Substitutions in a minibinder against a MarR family regulator

The target was a MarR family DNA-binding transcriptional regulator from Chitinophagaceae, or possibly one domain of it.

Target sequence: MIKNTTSTMQQNHSHSKATLALELGRAQNELRSRLRQSIQIRISETGHDISFELLEIIGLLWREDGIHQQEIGDHLSKDKSSVTYLINALVKRGLVTRVEHDKDRRHKKIFLTSQGKALRKVIYPLVLDCYAQAAGDIAPALLLQSTTMIRQMAGNL

Starting binder sequence: SRNYEGMDVSKMDDEEIVEAMIDLLMKASPEDQARFTSMALSGASDDELADYLVEVLQDKAGDLGFSEDDLRELIDAFYN

The two are predicted to dock like this:
């Protein structure tokens, strides 16, 4: 039976709200896991040796080239050693380079190579296709509102 | 939050348009956001949703550096 009395909901408001937020977080994790799998399959079909984790970094650079390694870690919630490992893998593949563009020798900026820039033309449409498949028939307005709510939750922490 | 002052909306790409729309909607009151959601769930047309967003966001657009004309252009670009 549906539990839906006003008195019961008011008494359990903060508990029920917390449980709903927890389930939202679990749904986000599931969506991320399914997208990772879908995108990885599509990339593998192109013959490019790019993991989803490498794509997350290069995707940031496609939006804003020449950002600091720390900024990459902050955006992706990854520790320094994880980011360093992934940047090294991208350097080895010839997709990015580390450059000292300012006087701060301790903080190198990460730049796309010509090969890294060109990769966007192949990979970005595949990523968008995966997201479009996941979105299905969900109205754009609902996607917009869902994003604002999730960002508000993140901002509360 | 971002500041869009001086930005030419006609030159914004799809990701910039979407991010600006998210930033603007986050400025709306919880009640206005809830009504937007309710309209979408009830099958409101893109035109109806766009008109509603102009109505509830026009006095918030300046907080992000958008003029009222910028807001209208941005919402139109978001829906096509």
């Amino acid at each position: 039976m549906i539990k839906n009395t006003t008195s019961t909901m008011q008494q359990n408001h903060s508990h029920s709200k917390a449980t709903l937020a927890l389930e939202l977080g679990r749904a986000q994790n599931e969506l991320r896991s399914r997208l990772r799998q879908s995108i990885q399959i599509r990339i593998s079909e192109t013959g490019h040796d790019i993991s989803f984790e490498l794509l997350e970094i290069i995707g940031l650079l496609w939006r804003e080239d020449g950002i600091h390694q720390q900024e990459i870690g902050d955006h992706l919630s990854k520790d320094k050693s994880s980011v360093t490992y992934l940047i090294n893998a991208l350097v080895k593949r010839g997709l990015v380079t580390r450059v000292e563009h300012d006087k701060d020798r301790r903080h190198k900026k990460i730049f796309l190579t010509s090969q890294g820039k060109a990769l966007r033309k192949v990979i970005y449409p595949l990523v968008l296709d995966c997201y479009a498949q996941a979105a299905g028939d969900i109205a754009p307005a609902l996607l917009l509102q869902s994003t604002t709510m999730i960002r508000q939750m993140a901002g509360n922490l | 939050s971002r500041n869009y002052e001086g930005m030419d909306v006609s030159k914004m790409d799809d990701e910039e348009i979407v991010e600006a729309m998210i930033d603007l909607l986050m400025k709306a009151s919880p009640e206005d956001q809830a009504r937007f959601t309710s309209m979408a769930l009830s099958g409101a047309s893109d035109d109806e949703l766009a008109d509603y967003l102009v109505e509830v966001l026009q006095d918030k657009a300046g907080d992000l550096g958008f003029s009222e004309d910028d807001l209208r252009e941005l919402i139109d670009a978001f829906y096509n």

Every statement about binding here rests on a computed assessment of a predicted structure, and none of it was measured.

The first mutant carried A40->Q in the binder's second helix, where the alanine had rested against target L142. Its predicted affinity, set against the starting design, came out far behind. The mutant could not be placed on the target with confidence, so there were no new contacts to read. Possibly the longer, polar glutamine did not fit where a methyl group had met a leucine. The starting sequence remained the working design.

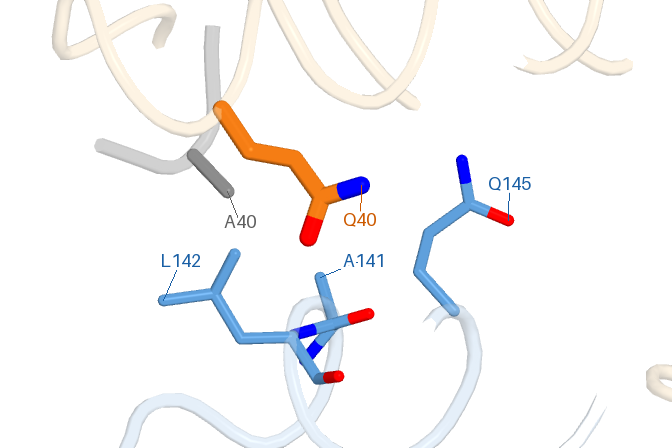
Binder A40->Q with target A141, L142 and Q145, showing the old side chain in gray, the new one in orange and the target's residues in blue. Each close-up shows one of several predicted models, with close polar atoms joined by dashes; a bond that most other predictions lack is treated as absent in the text.

I75->A changed a residue in the binder's fourth helix that had no consistent contact with the target. Relative to the working design, it made the predicted interaction weaker. The alanine made no contact either, but binder A40 lost its packing against target L142. The isoleucine may have supported the fold that held the second helix in position.

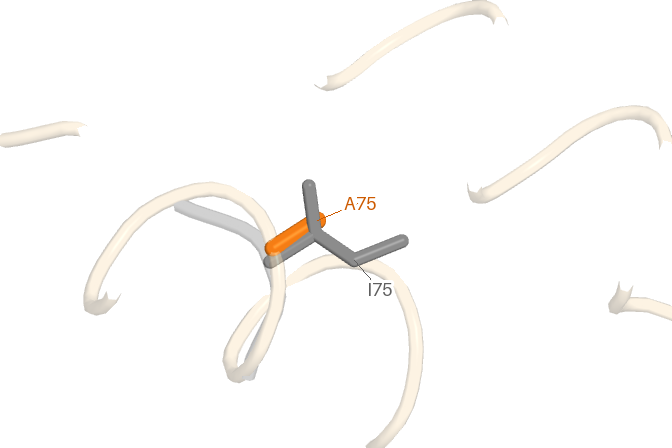
Binder I75->A, with no target residue near enough to draw.

I22->R replaced an isoleucine in the binder's first helix that lay against target L144, T147, T148 and R151. I'd call it a heavy loser for predicted binding. No reliable bound arrangement emerged. A likely reason was that arginine brought a long, charged side chain into a closely packed patch, beside the positive charge of target R151.

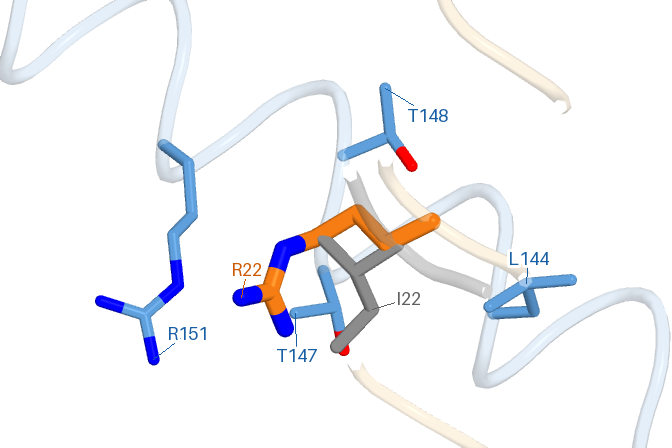
Binder I22->R with target L144, T147, T148 and R151.

E15->A removed a glutamate from the binder's first helix that had leaned on target R63 and Y124, forming a salt bridge with the arginine and a hydrogen bond with the tyrosine. The mutant's computed affinity fell behind that of the working design. Alanine kept none of these contacts, presumably because it had neither the reach nor the carboxylate they required.

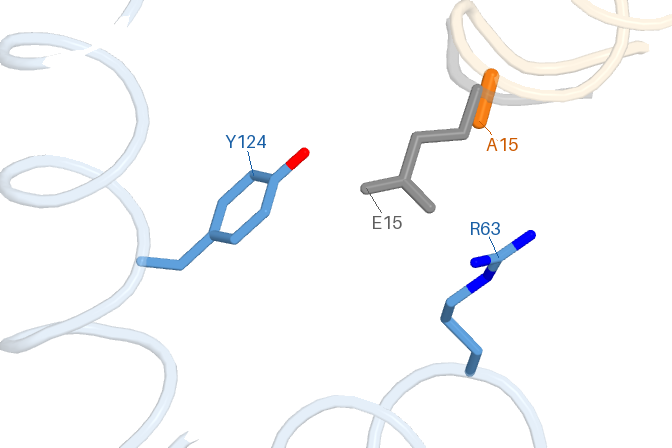
Binder E15->A with target R63 and Y124.

E16->R reversed the charge of the next binder residue, which had no lasting contact with the target. The modelled interaction became neither stronger nor weaker. The arginine sat near the like charge of target R63, and binder L25 lost its packing on target Q145, but neither change appeared to cost much. The substitution was not kept.

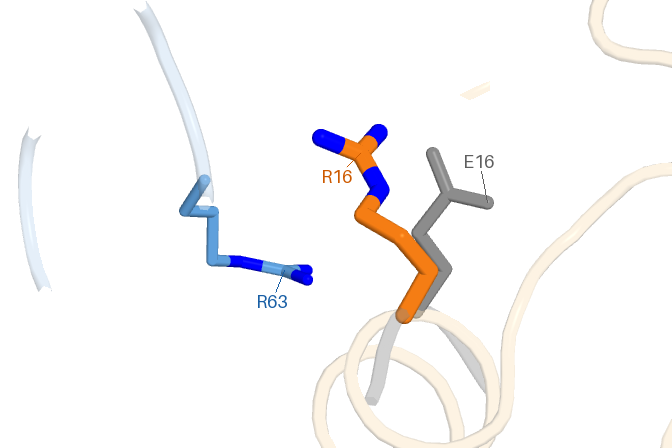
Binder E16->R with target R63.

L41->I altered a leucine in the binder's second helix that had packed against target L142. I'd call it neutral for predicted binding, and the leucine stayed. Isoleucine only grazed L142, which suggested that close packing from this position was not essential.

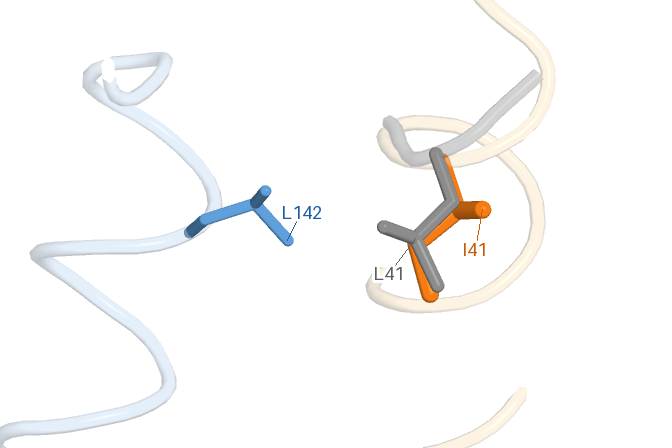
Binder L41->I with target L142.

E16->A returned to the binder glutamate that had no regular partner on the target. Set against the working design, the mutant's predicted affinity came out even, and it was not adopted. Alanine also stayed clear of the target. With negative, positive and neutral side chains faring alike, this position seemed to matter little.

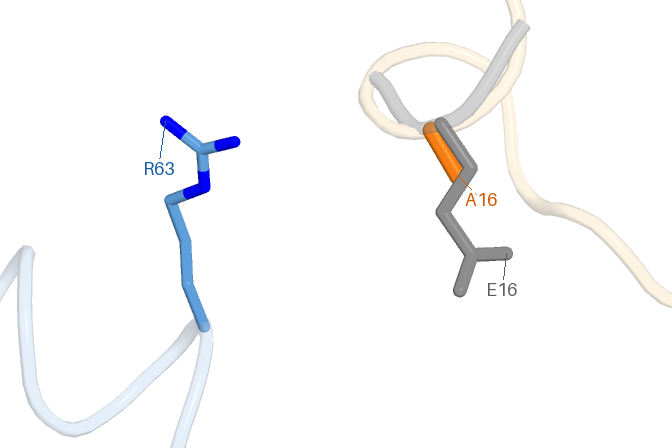
Binder E16->A with target R63.

L49->V shortened a residue in the binder's third helix that had just brushed target A141. Relative to the working design, it left the computed interaction about as strong as before. Valine lost even that light touch, which had probably contributed little. The working design kept its leucine.

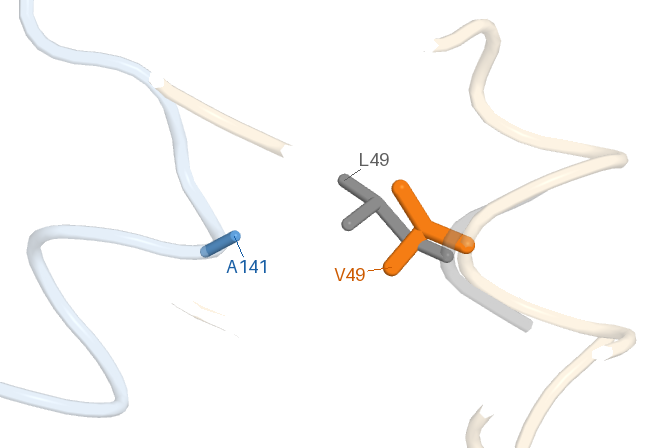
Binder L49->V with target A141.

L25->M changed a leucine in the binder's first helix that sat against target L144, Q145 and T148. I'd call it a winner for predicted binding, and the mutant became the working design. Methionine packed against L144 and T148 but not Q145, while binder M26 gained packing on target Q152 and binder Q33 on target Q145. The flexible, unbranched side chain may have let its neighbours settle more closely against the target helix.

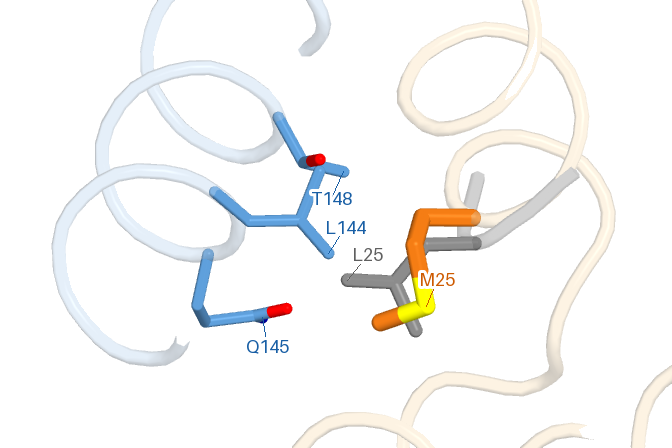
Binder L25->M with target L144, Q145 and T148.

S67->D put a negative charge in a binder loop, where the serine had no persistent target contact. The predicted affinity came out level with that of the new working design, so serine was retained. Aspartate found no partner either. Binder M25 lost its packing on target L144, as did binder Q33 on target Q145, a hint that these contacts alone did not explain the methionine's advantage.

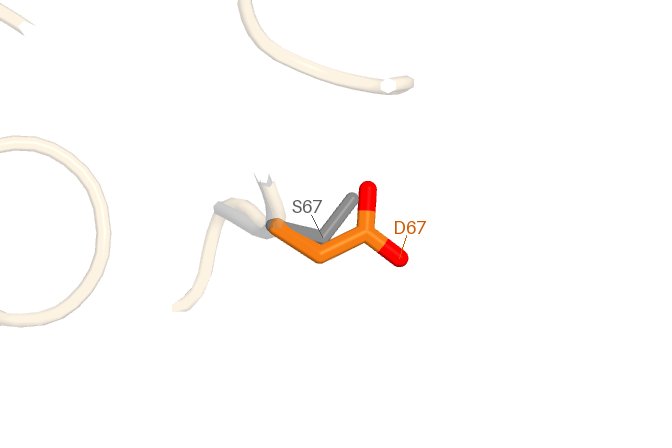
Binder S67->D, with no target residue close enough to be shown.

T37->Y placed an aromatic ring in the binder's second helix, where threonine had only lightly touched target L142 and Q145. Relative to the working design, it made the predicted interaction much weaker. Tyrosine did pack against both residues, while binder Q33 stopped packing on Q145. The contacts did not explain so large a drop, though the bulky ring may have crowded the two helices.

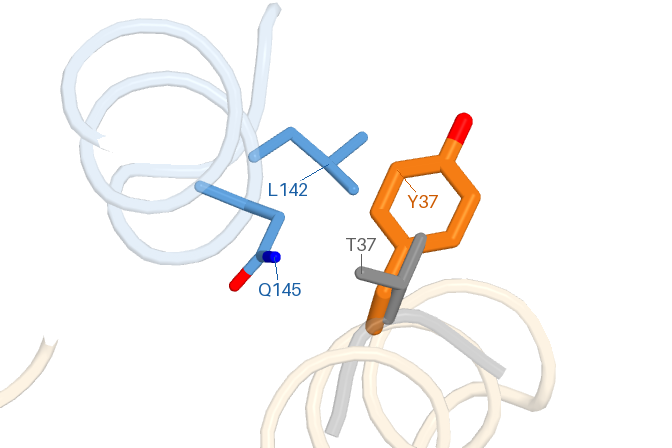
Binder T37->Y with target L142 and Q145.

F36->V removed a ring from the binder's second helix that had lain against target A141 and L144. I'd call it neutral for modelled binding, and it was not carried forward. Valine only skimmed A141, but binder L49 now packed against that residue, and binder F78 against target P140. These neighbours may have made up for the smaller side chain.

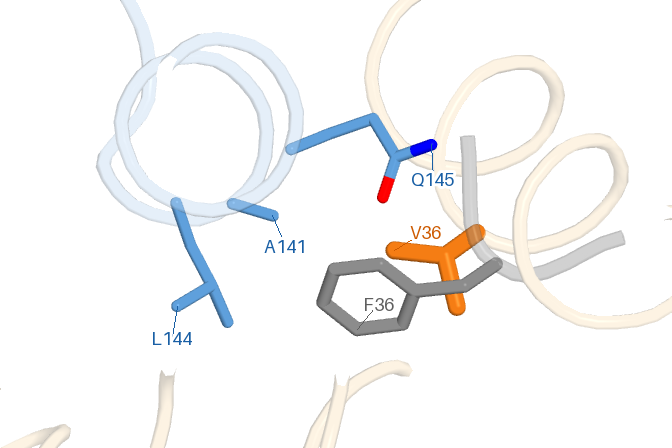
Binder F36->V with target A141, L144 and Q145.

E15->A was tried again, now alongside M25. The binder's glutamate still lay against target R63 and Y124, with its salt bridge and hydrogen bond in place. The mutant's predicted affinity came out behind the working design's. Alanine again held no contact, so the value of the glutamate appeared to carry over to this background.

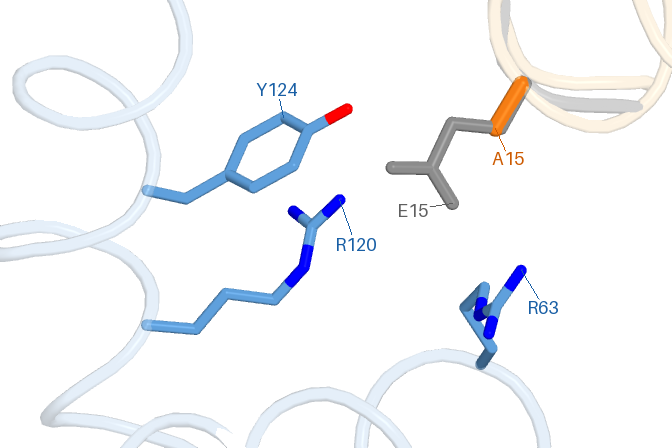
Binder E15->A with target R63, R120 and Y124.

Q33->S shortened a glutamine in the binder's second helix that had both hydrogen bonded to target Q145 and packed against it. The substitution made the predicted interaction stronger, and it joined M25 in the working design. Serine also hydrogen bonded to Q145, now with a backbone hydrogen bond as well. Binder T37 gained a hydrogen bond to the same target residue, and binder F36 gained packing on it. The smaller side chain probably let the helix draw in around Q145.

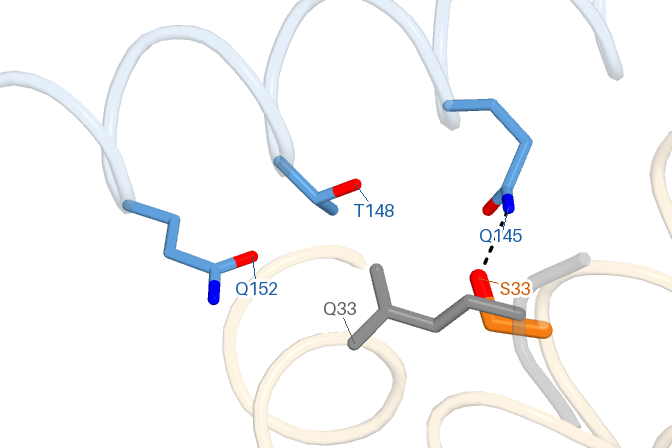
Binder Q33->S with target Q145, T148 and Q152.

E15->Q took the charge off the binder glutamate while keeping its size. In the updated working design, that residue's only steady contact was a hydrogen bond to target Y124. I'd call the substitution a loser for predicted binding. Glutamine rested against target R63 but lost the bond to the tyrosine. Together with the alanine results, this suggested that the carboxylate itself mattered, as a stronger hydrogen bond acceptor and perhaps as a counter-charge to R63.

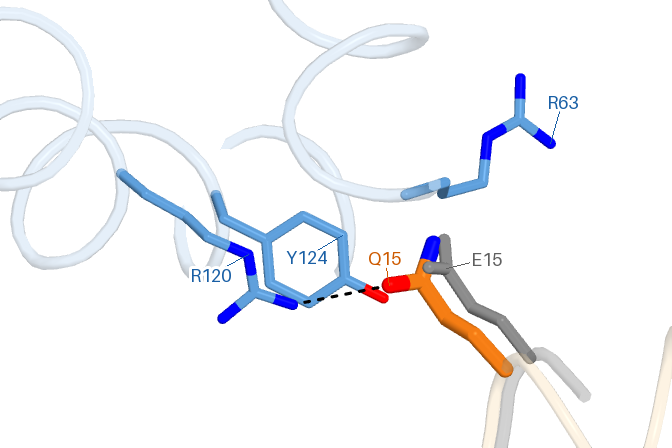
Binder E15->Q with target R63, R120 and Y124.

F78->L changed a phenylalanine in the binder's fourth helix that had packed against target L144. The mutant's computed affinity trailed that of the working design. Leucine made no steady contact with the target, and binder M21 also came away from L144. The larger ring seemed both to reach that leucine and to help hold M21 against it.

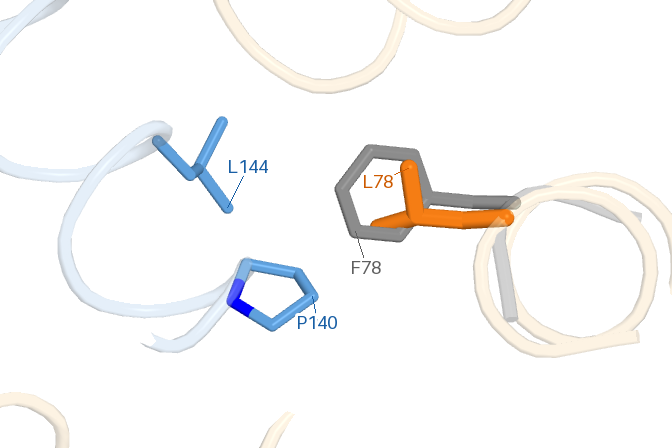
Binder F78->L with target P140 and L144.

E19->S replaced a glutamate in the binder's first helix that had formed a salt bridge with target R151. Relative to the working design, it weakened the modelled interaction. The short, uncharged serine had no lasting contact with the target, and the missing charge pair was the likeliest cause.

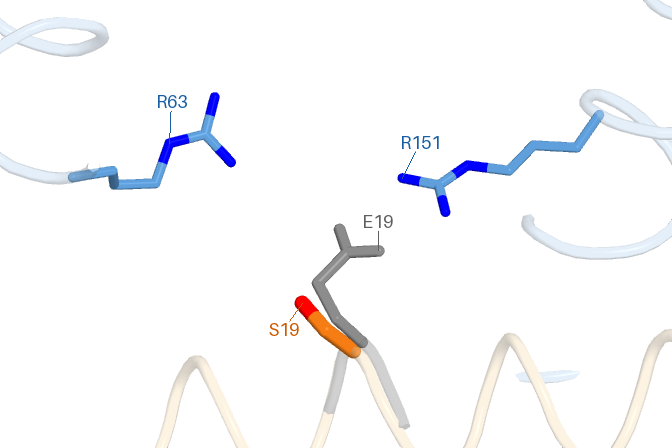
Binder E19->S with target R63 and R151.

M25->L restored the binder's original leucine where methionine lay against target L144 and T148. I'd call the reversion a loser for predicted binding. Leucine touched the same residues, but binder F36 lost its packing on target Q145. Methionine was thus favored with either glutamine or serine at binder position 33, perhaps through its effect on the fit of nearby side chains.

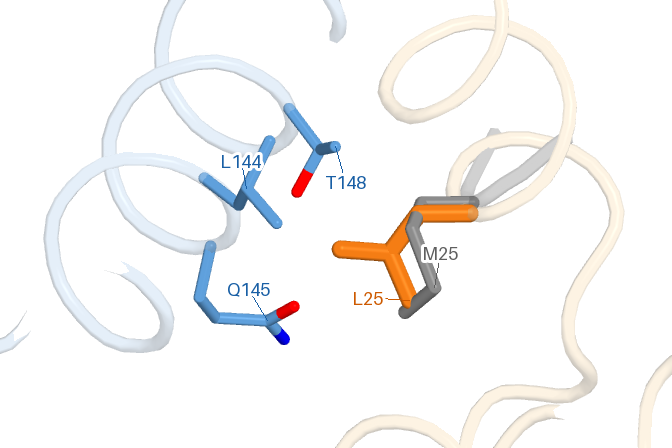
Binder M25->L with target L144, Q145 and T148.

F36->D put an acid in place of the binder ring that by then packed against target A141, L144 and Q145. Set against the working design, the mutant's predicted affinity came out far behind. Aspartate hydrogen bonded to Q145 but gave up the packing, and binder S33 and T37 each lost a hydrogen bond to that residue. Binder F78 gained packing on target P140, as it had with valine. Since valine had been tolerated, albeit before S33 was introduced, the trouble was probably a charge in a nonpolar site and the disturbed bonding around Q145, more than the missing ring.

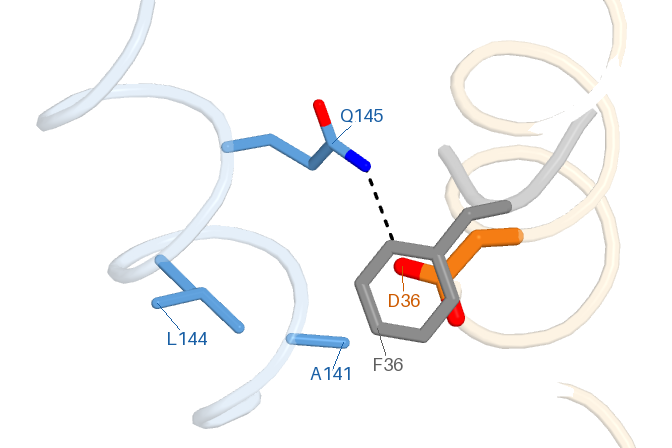
Binder F36->D with target A141, L144 and Q145.

The best design overall was the starting sequence with L25->M and Q33->S. Its predicted binding was far better than the start's, and its interface was modelled with confidence.

Final binder sequence: SRNYEGMDVSKMDDEEIVEAMIDLMMKASPEDSARFTSMALSGASDDELADYLVEVLQDKAGDLGFSEDDLRELIDAFYN

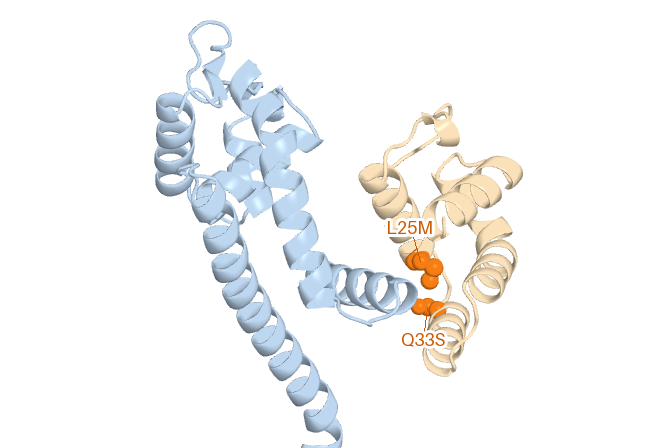
The whole final complex, with the target in pale blue, the binder in pale orange and the side chains that differ from the start as orange spheres.

The predictions favored a binder that laid nonpolar side chains along the target helix from A141 to Q152, centred on L144 and T148. Binder I22, M25, F36 and F78 carried much of this surface. Methionine did better than leucine at position 25, phenylalanine did better than leucine at 78, and position 36 accepted either phenylalanine or valine where they were compared. Binder M21 and M26 also lay in this patch but were never varied.

Around that core, the predictions favored specific polar partners: a small serine at binder position 33, hydrogen bonding with binder T37 alongside it to target Q145, and glutamates at binder positions 15 and 19, facing target Y124 and R63, and target R151, respectively. Binder positions 16, 41, 49 and 67 tolerated the substitutions tried. The predictions argued against removing the carboxylate at binder position 15 or 19 and against trimming binder I75 to alanine, even though it lay outside the contact surface. They argued most strongly against charge in the nonpolar patch, as with arginine at binder position 22 or aspartate at 36, and against larger side chains facing target L142, as with tyrosine at binder position 37 or glutamine at 40.